# Designing a minibinder against a Hyphomonadaceae antibiotic biosynthesis monooxygenase

Target sequence: MSPFYLFAEISPKPEHFEEARDAVMSIVQQTRDEPGCERFDLFENEAEHRLYLFEEWRDQADLDAHYEKPYTAEVFSKYENWLLRAPAVSKMQKRA

Starting binder sequence: DSEEALAEAVANNPLVRMMLRIFQRIARRVRRAEKSKGKGSKPDARELLKKLIIYGRILLRFIALLQQ

Folding the sequences together gives this model.
Amino acid sequence: MSPFYLFAEISPKPEHFEEARDAVMSIVQQTRDEPGCERFDLFENEAEHRLYLFEEWRDQADLDAHYEKPYTAEVFSKYENWLLRAPAVSKMQKRA
Amino acid sequence: DSEEALAEAVANNPLVRMMLRIFQRIARRVRRAEKSKGKGSKPDARELLKKLIIYGRILLRFIALLQQ
């Protein structure tokens, strides 16, 4: 019903950082074109080998549909062995 | 207890909950495809099983990473 926001922290292994970045880069435009995707912004801290996503979705159903997309599943499959830890995902409300 | 800790980690992790929800949805679709008794549904069932395997592996990997 109301929009919600996600903040994701992705921690690739240093030797896979560029590959992990390129994988999510490859789906940014497709994701932005999805129904209900209001924001899909990728950030990086190259020195710390960290990637961040700031996302805004219309509702949970649209986000679930995104996770079911073949291109999203492909990114997760690539990440299977590239990560130091599970992606940290926070659902947030906008306060200001 | 490690079993309780795992269940709590799953319940409290938005990404894992989302992956589990998707996995369960695909599993229900596989069951429906099996009930169709093969009325040209074999390609659909095969693709659904492929998705089920993919999401199952992703889910198990993320759970393993949470446990380390």
């Amino acid at each position: 019903m109301s929009p919600f926001y996600l903040f994701a922290e992705i921690s690739p292994k240093p030797e896979h950082f560029e590959e992990a970045r390129d994988a999510v880069m490859s789906i940014v435009q497709q994701t932005r074109d999805e129904p209900g995707c209001e924001r899909f912004d990728l950030f990086e801290n190259e020195a710390e080998h960290r990637l961040y996503l700031f996302e805004e979705w219309r509702d949970q159903a649209d986000l679930d549909a995104h996770y079911e997309k073949p291109y999203t599943a492909e990114v997760f499959s690539k990440y299977e062995n590239w990560l130091l830890r599970a992606p940290a995902v926070s659902k947030m409300q906008k306060r200001a | 207890d490690s079993e309780e800790a795992l269940a709590e980690a799953v319940a409290n992790n938005p990404l894992v909950r989302m992956m589990l929800r998707i996995f369960q949805r695909i599993a229900r679709r596989v069951r429906r495809a099996e009930k169709s008794k093969g009325k040209g549904s074999k390609p659909d069932a095969r693709e659904l099983l492929k998705k089920l395997i993919i999401y199952g592996r992703i889910l198990l990997r993320f759970i393993a990473l949470l446990q380390q």

All structures and changes in binding described here are computed predictions, not measurements.

## R57→A

R57, in the binder's third helix, forms a salt bridge with target E80. How does alanine compare with the incumbent, the best design so far?

Prediction: Binding is weaker, so R57 stays. Alanine only grazes E80, and losing the charge pair probably explains the drop.

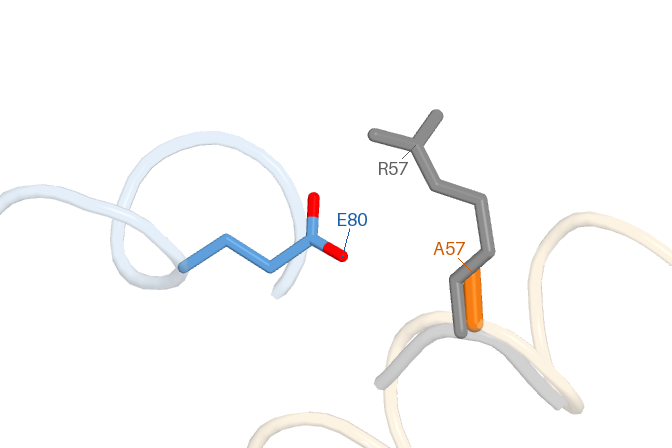
R57→A beside target E80, with the old side chain gray, the new one orange and target residues blue. These views use one predicted model apiece and draw its polar contacts as dashes; the text follows the consensus of the predictions, so the two can differ.

## L66→I

Binder L66, late in the third helix, rests against A86 in a target loop. What happens with its isomer, isoleucine?

Prediction: The candidate ranks about level, and L66 is kept. Isoleucine still meets A86, suggesting that either branched shape serves this small hydrophobic contact.

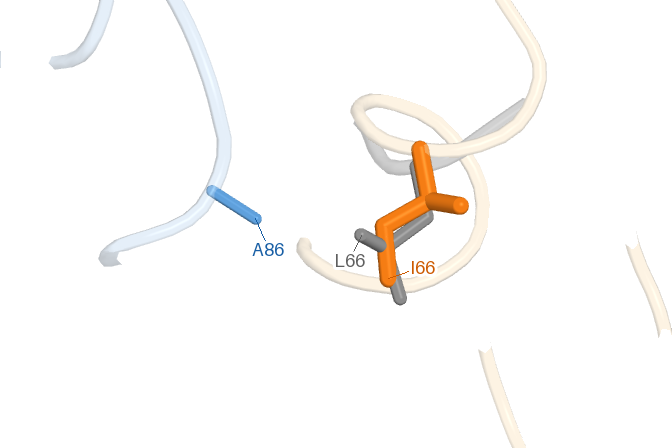
L66→I beside target A86.

## M18→Q

In the binder's second helix, M18 lies against target L63 and Y67. How does polar glutamine fare there?

Prediction: Binding is much stronger, and this candidate becomes the incumbent. Glutamine keeps both contacts and adds hydrogen bonds to target Q60 and D64. Binder I22 also gains contact with D64, while binder L15 loses Y67. The amide likely suits a site where polar groups border a hydrophobic patch.

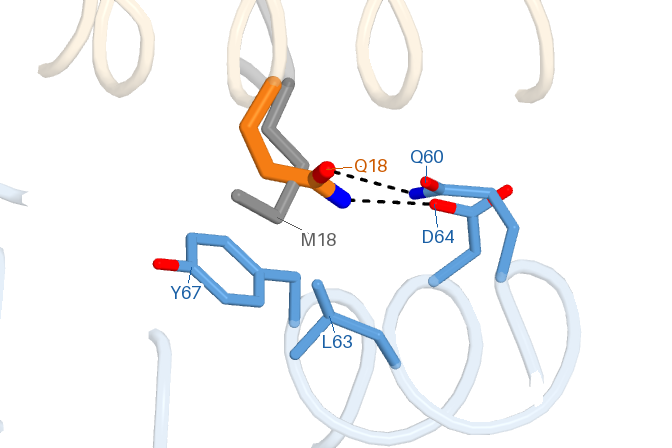
M18→Q with target Q60, L63, D64 and Y67.

## M19→Y

Binder M19, in the second helix, touches the target's aromatic Y67 and F76. What does another ring do here?

Prediction: The candidate ranks far lower, and M19 remains. Tyrosine touches the same pair, so the contacts alone do not explain the loss. Its rigid, bulky ring may fit poorly.

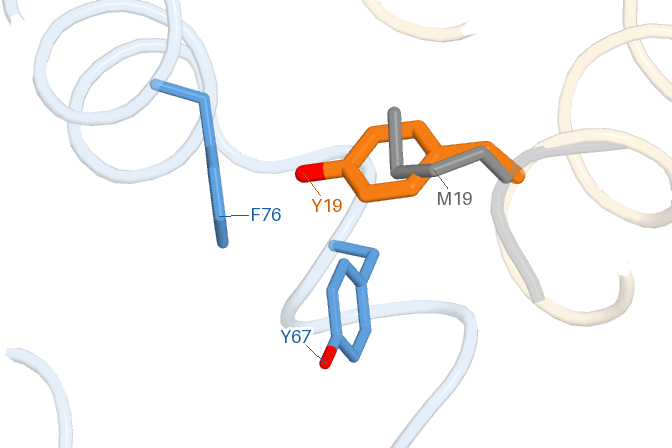
M19→Y with target Y67 and F76.

## R57→G

Binder R57 pairs with target E80. What follows from removing its side chain altogether?

Prediction: Binding is much weaker, so the incumbent stands. Glycine makes no lasting target contact. Binder L15 gains contacts with Y67 and F76, while binder R21 loses packing against D64. As with alanine, the salt bridge disappears, and glycine may also destabilize the helix.

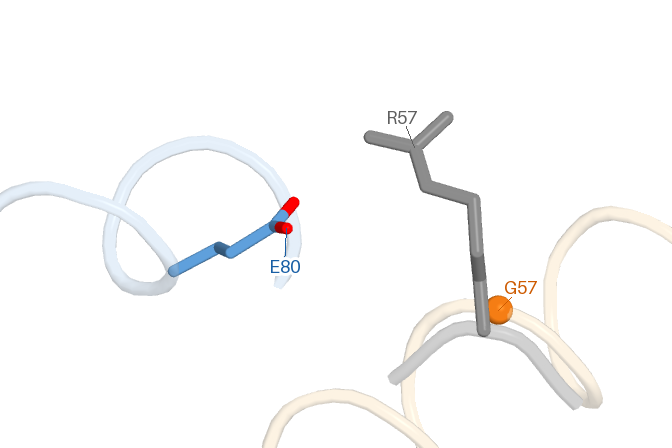
R57→G beside target E80.

## L66→M

Binder L66 sits against target A86. How does unbranched methionine compare?

Prediction: This candidate ranks lower and is dropped. Methionine hardly reaches A86, and binder Y55 loses its hydrogen bond to the backbone of target E68, though binder L15 and R57 gain packing. A branched side chain may hold this contact more steadily.

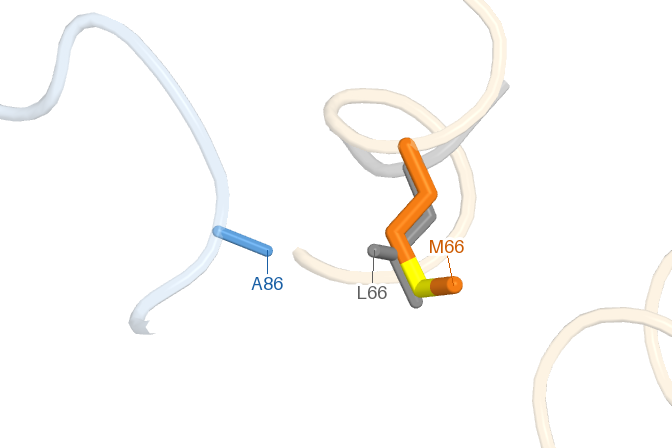
L66→M beside target A86.

## R25→N

R25, in the binder's second helix, forms salt bridges with target D64 and E68. What is the effect of short, neutral asparagine?

Prediction: Binding is essentially unchanged, and R25 is retained. Asparagine only brushes the two acids. These bridges apparently add little, perhaps because water competes for the charges.

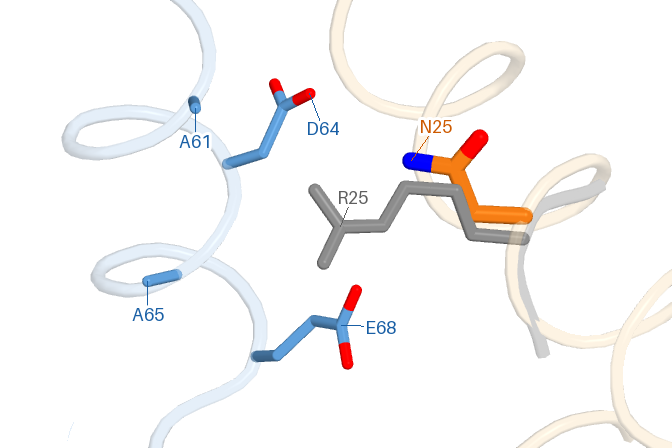
R25→N with target A61, D64, A65 and E68.

## L65→F

From the third helix, binder L65 nestles against target loop residues L83, R85 and A86. How does the larger phenylalanine do?

Prediction: The candidate is predicted to bind much more weakly, so L65 stays. The ring adds contact with target L84, and binder L15 gains Y67 and F76, but binder L66 loses A86. The extra bulk may disturb how the helix sits against the loop.

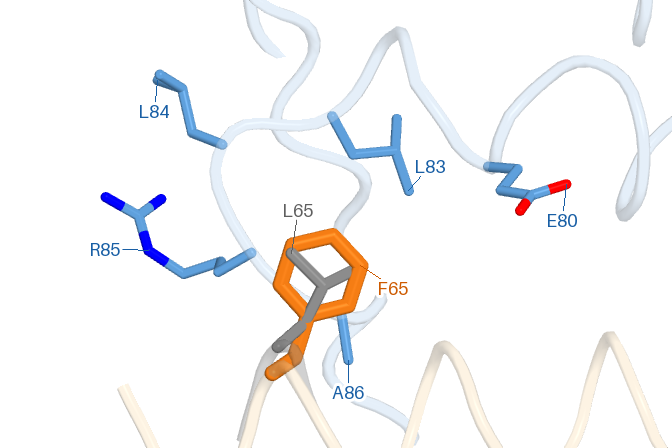
L65→F with target E80, L83, L84, R85 and A86.

## F62→L

Binder F62, also in the third helix, contacts target F76 and P87. What happens with the smaller leucine?

Prediction: Binding is stronger, making this the incumbent, with both Q18 and L62. Leucine itself only skims target A86 and P87. However, binder L15 gains contacts with Y67 and F76, while binder R21 loses packing against D64. Removing the ring may let L15 settle in, although the same L15 contacts appear in weaker candidates and cannot be the whole explanation.

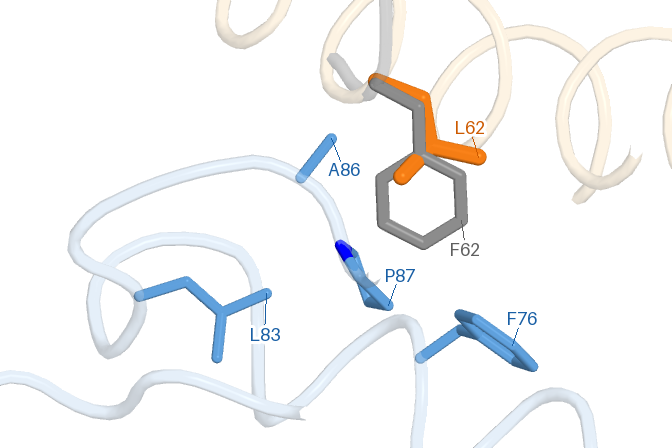
F62→L with target F76, L83, A86 and P87.

## G56→T

G56, in the binder's third helix, has no stable contact with the target. Does threonine make a difference?

Prediction: The ranking hardly moves, and G56 is kept. Threonine makes no lasting contact either, probably because this position lies outside the interface. Binder Y55 loses its packing against target Y67 at no evident cost.

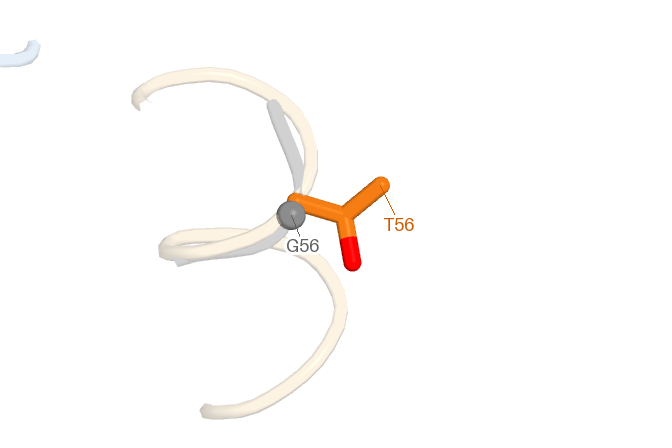
G56→T, with no target residue close enough to be drawn.

## I22→S

Binder I22, in the second helix, lies across target D64, Y67 and E68. How does small, polar serine compare?

Prediction: Binding stays about the same, leaving the incumbent in place. Serine makes only faint contact with Y67 and E68. Binder R21 regains packing against D64, and binder K51 forms a hydrogen bond to the E68 backbone, which may offset the loss.

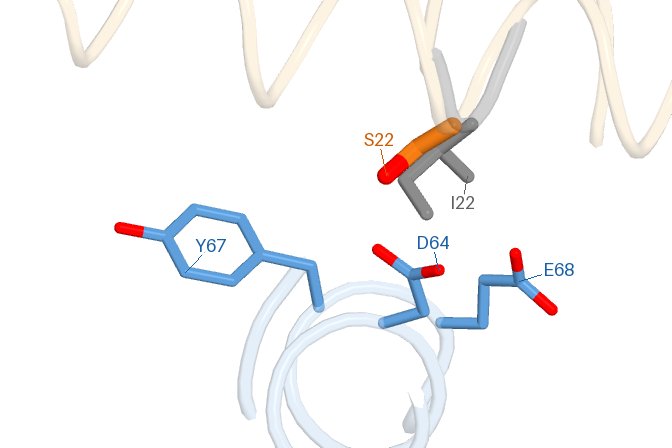
I22→S with target D64, Y67 and E68.

## M19→P

Binder M19 leans on target Y67 and F76. What does proline do in its place?

Prediction: The candidate ranks far lower and is discarded. No reliable bound arrangement emerges, so its contacts cannot be described. Proline lacks the backbone NH used in helical hydrogen bonding and probably distorts the second helix.

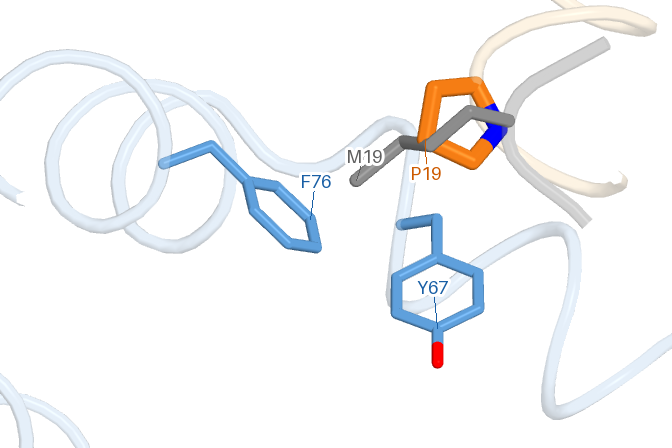
M19→P with target Y67 and F76.

## L15→Q

L15, early in the binder's second helix, touches target Y67, F76, P87 and V89. How does glutamine fare at this position?

Prediction: Binding is weaker, so L15 remains. Glutamine hydrogen-bonds to Y67 and still touches V89, but gives up F76 and P87. Binder I58 also loses target A73. The hydrogen bond seems a poor trade for hydrophobic packing in such nonpolar surroundings.

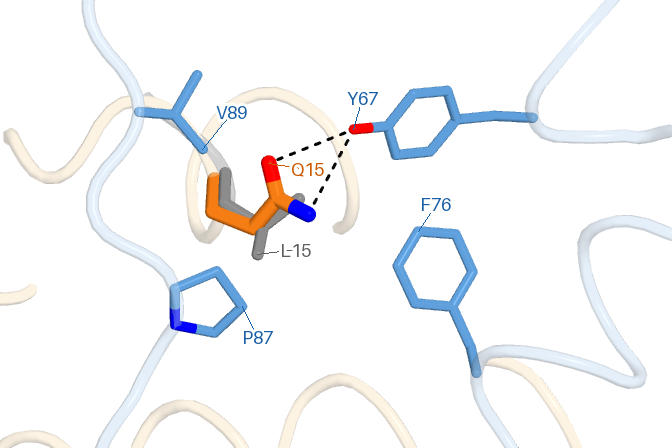
L15→Q with target Y67, F76, P87 and V89.

## R61→A

Binder R61, in the third helix, rests on target E80 and hydrogen-bonds to its backbone. What happens when it is shortened to alanine?

Prediction: The two designs rank about equally, and R61 is retained. Alanine still touches E80, without the hydrogen bond. That bond appears dispensable, unlike the salt bridge from binder R57 to the same residue.

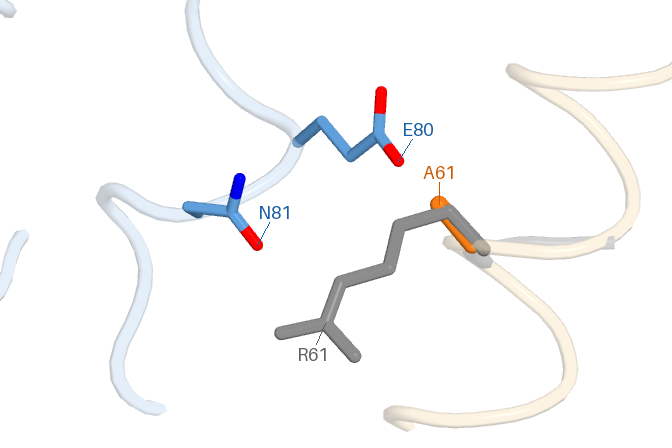
R61→A with target E80 and N81.

## M19→L

Binder M19 meets both Y67 and F76 on the target. How does leucine compare?

Prediction: Binding is about equal, so M19 stays. Leucine keeps Y67 but not F76, while binder L62 gains firmer contact with target A86. Alongside tyrosine and proline, this suggests that the position suits a medium-sized, helix-friendly hydrophobic residue.

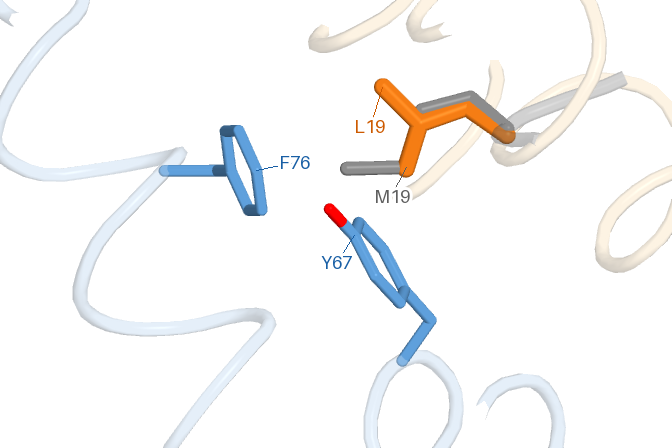
M19→L with target Y67 and F76.

## R25→M

In the current incumbent, binder R25 forms a salt bridge with target E68. What does long but uncharged methionine do?

Prediction: The candidate ranks much the same and is not adopted. Methionine makes only glancing contact with target D64 and E68. As with asparagine, the charge here seems to matter little.

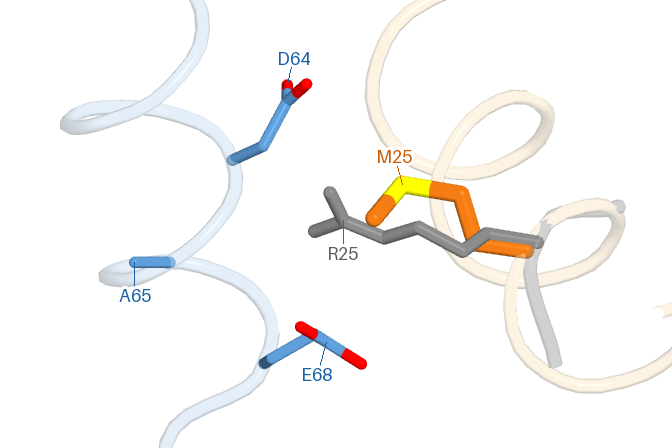
R25→M with target D64, A65 and E68.

## L15→R

Binder L15 sits among target Y67, F76, P87 and V89. What follows from placing arginine there?

Prediction: Binding is far weaker, and the incumbent holds. The complex cannot be modelled with confidence, leaving the new contacts unknown. Burying a large charged group in this hydrophobic patch is likely costly, consistent with the milder loss from glutamine.

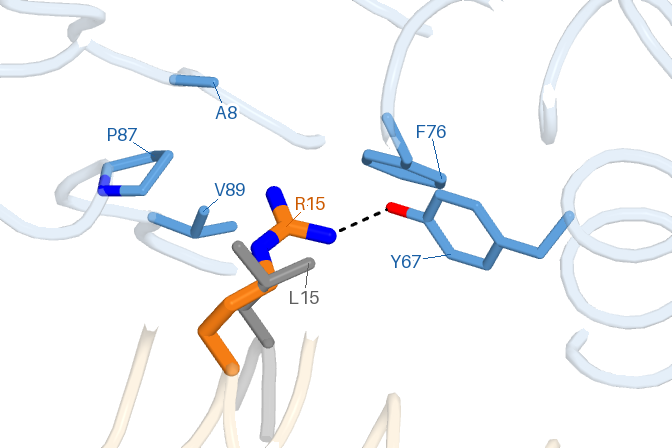
L15→R with target A8, Y67, F76, P87 and V89.

## R25→K

Binder R25 is paired with target E68. How does lysine, also positively charged, compare?

Prediction: Binding shows no real change, and R25 stays. Lysine lies against E68 and keeps the salt bridge, while binder R29 loses its own bridge to E68. With neutral and charged replacements ranking alike, position 25 appears tolerant.

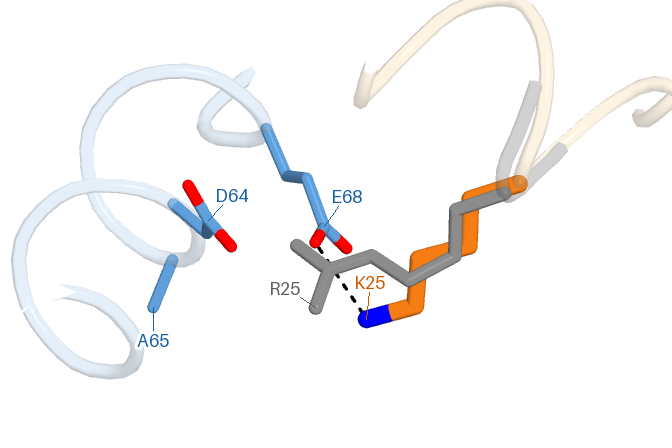
R25→K with target D64, A65 and E68.

## The final design

The best design overall carries M18→Q/F62→L. It ranks far higher than the starting binder, and its interface is predicted with confidence.

Final binder sequence: DSEEALAEAVANNPLVRQMLRIFQRIARRVRRAEKSKGKGSKPDARELLKKLIIYGRILLRLIALLQQ

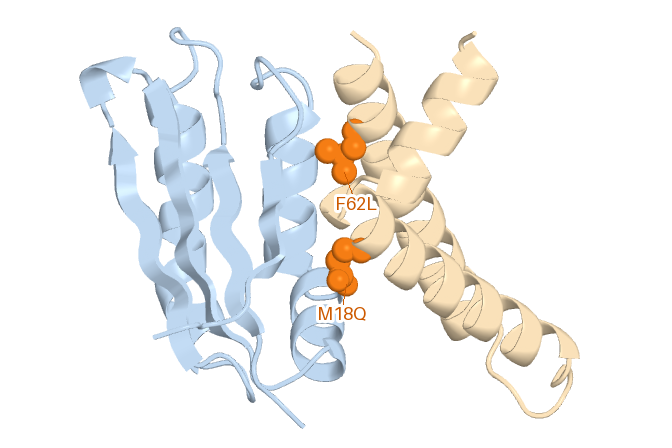
The final complex, with the target pale blue, the binder pale orange and the side chains that differ from the start as orange spheres.

## What this target wants from a binder

The predictions favor a hydrophobic center built from medium-sized side chains. Binder L15 covers target Y67, F76, P87 and V89, with methionine or leucine beside it at binder position 19. Leucine is preferred to phenylalanine at binder positions 62 and 65, and leucine or isoleucine at 66 suits target A86.

At the borders of that patch, the predictions favor specific polar partners: binder Q18 for target Q60 and D64, and binder R57 for target E80. Binder positions 22, 25, 56 and 61 tolerate the changes tried, so a modelled contact does not always mean an important one. Binder R21, Y55, I58 and Q68 also touch the target, but their importance is untested.

The binder changes to avoid, on these predictions, are polar or charged residues at 15, tyrosine or proline at 19, phenylalanine at 65, methionine at 66, and trimming R57 to alanine or glycine.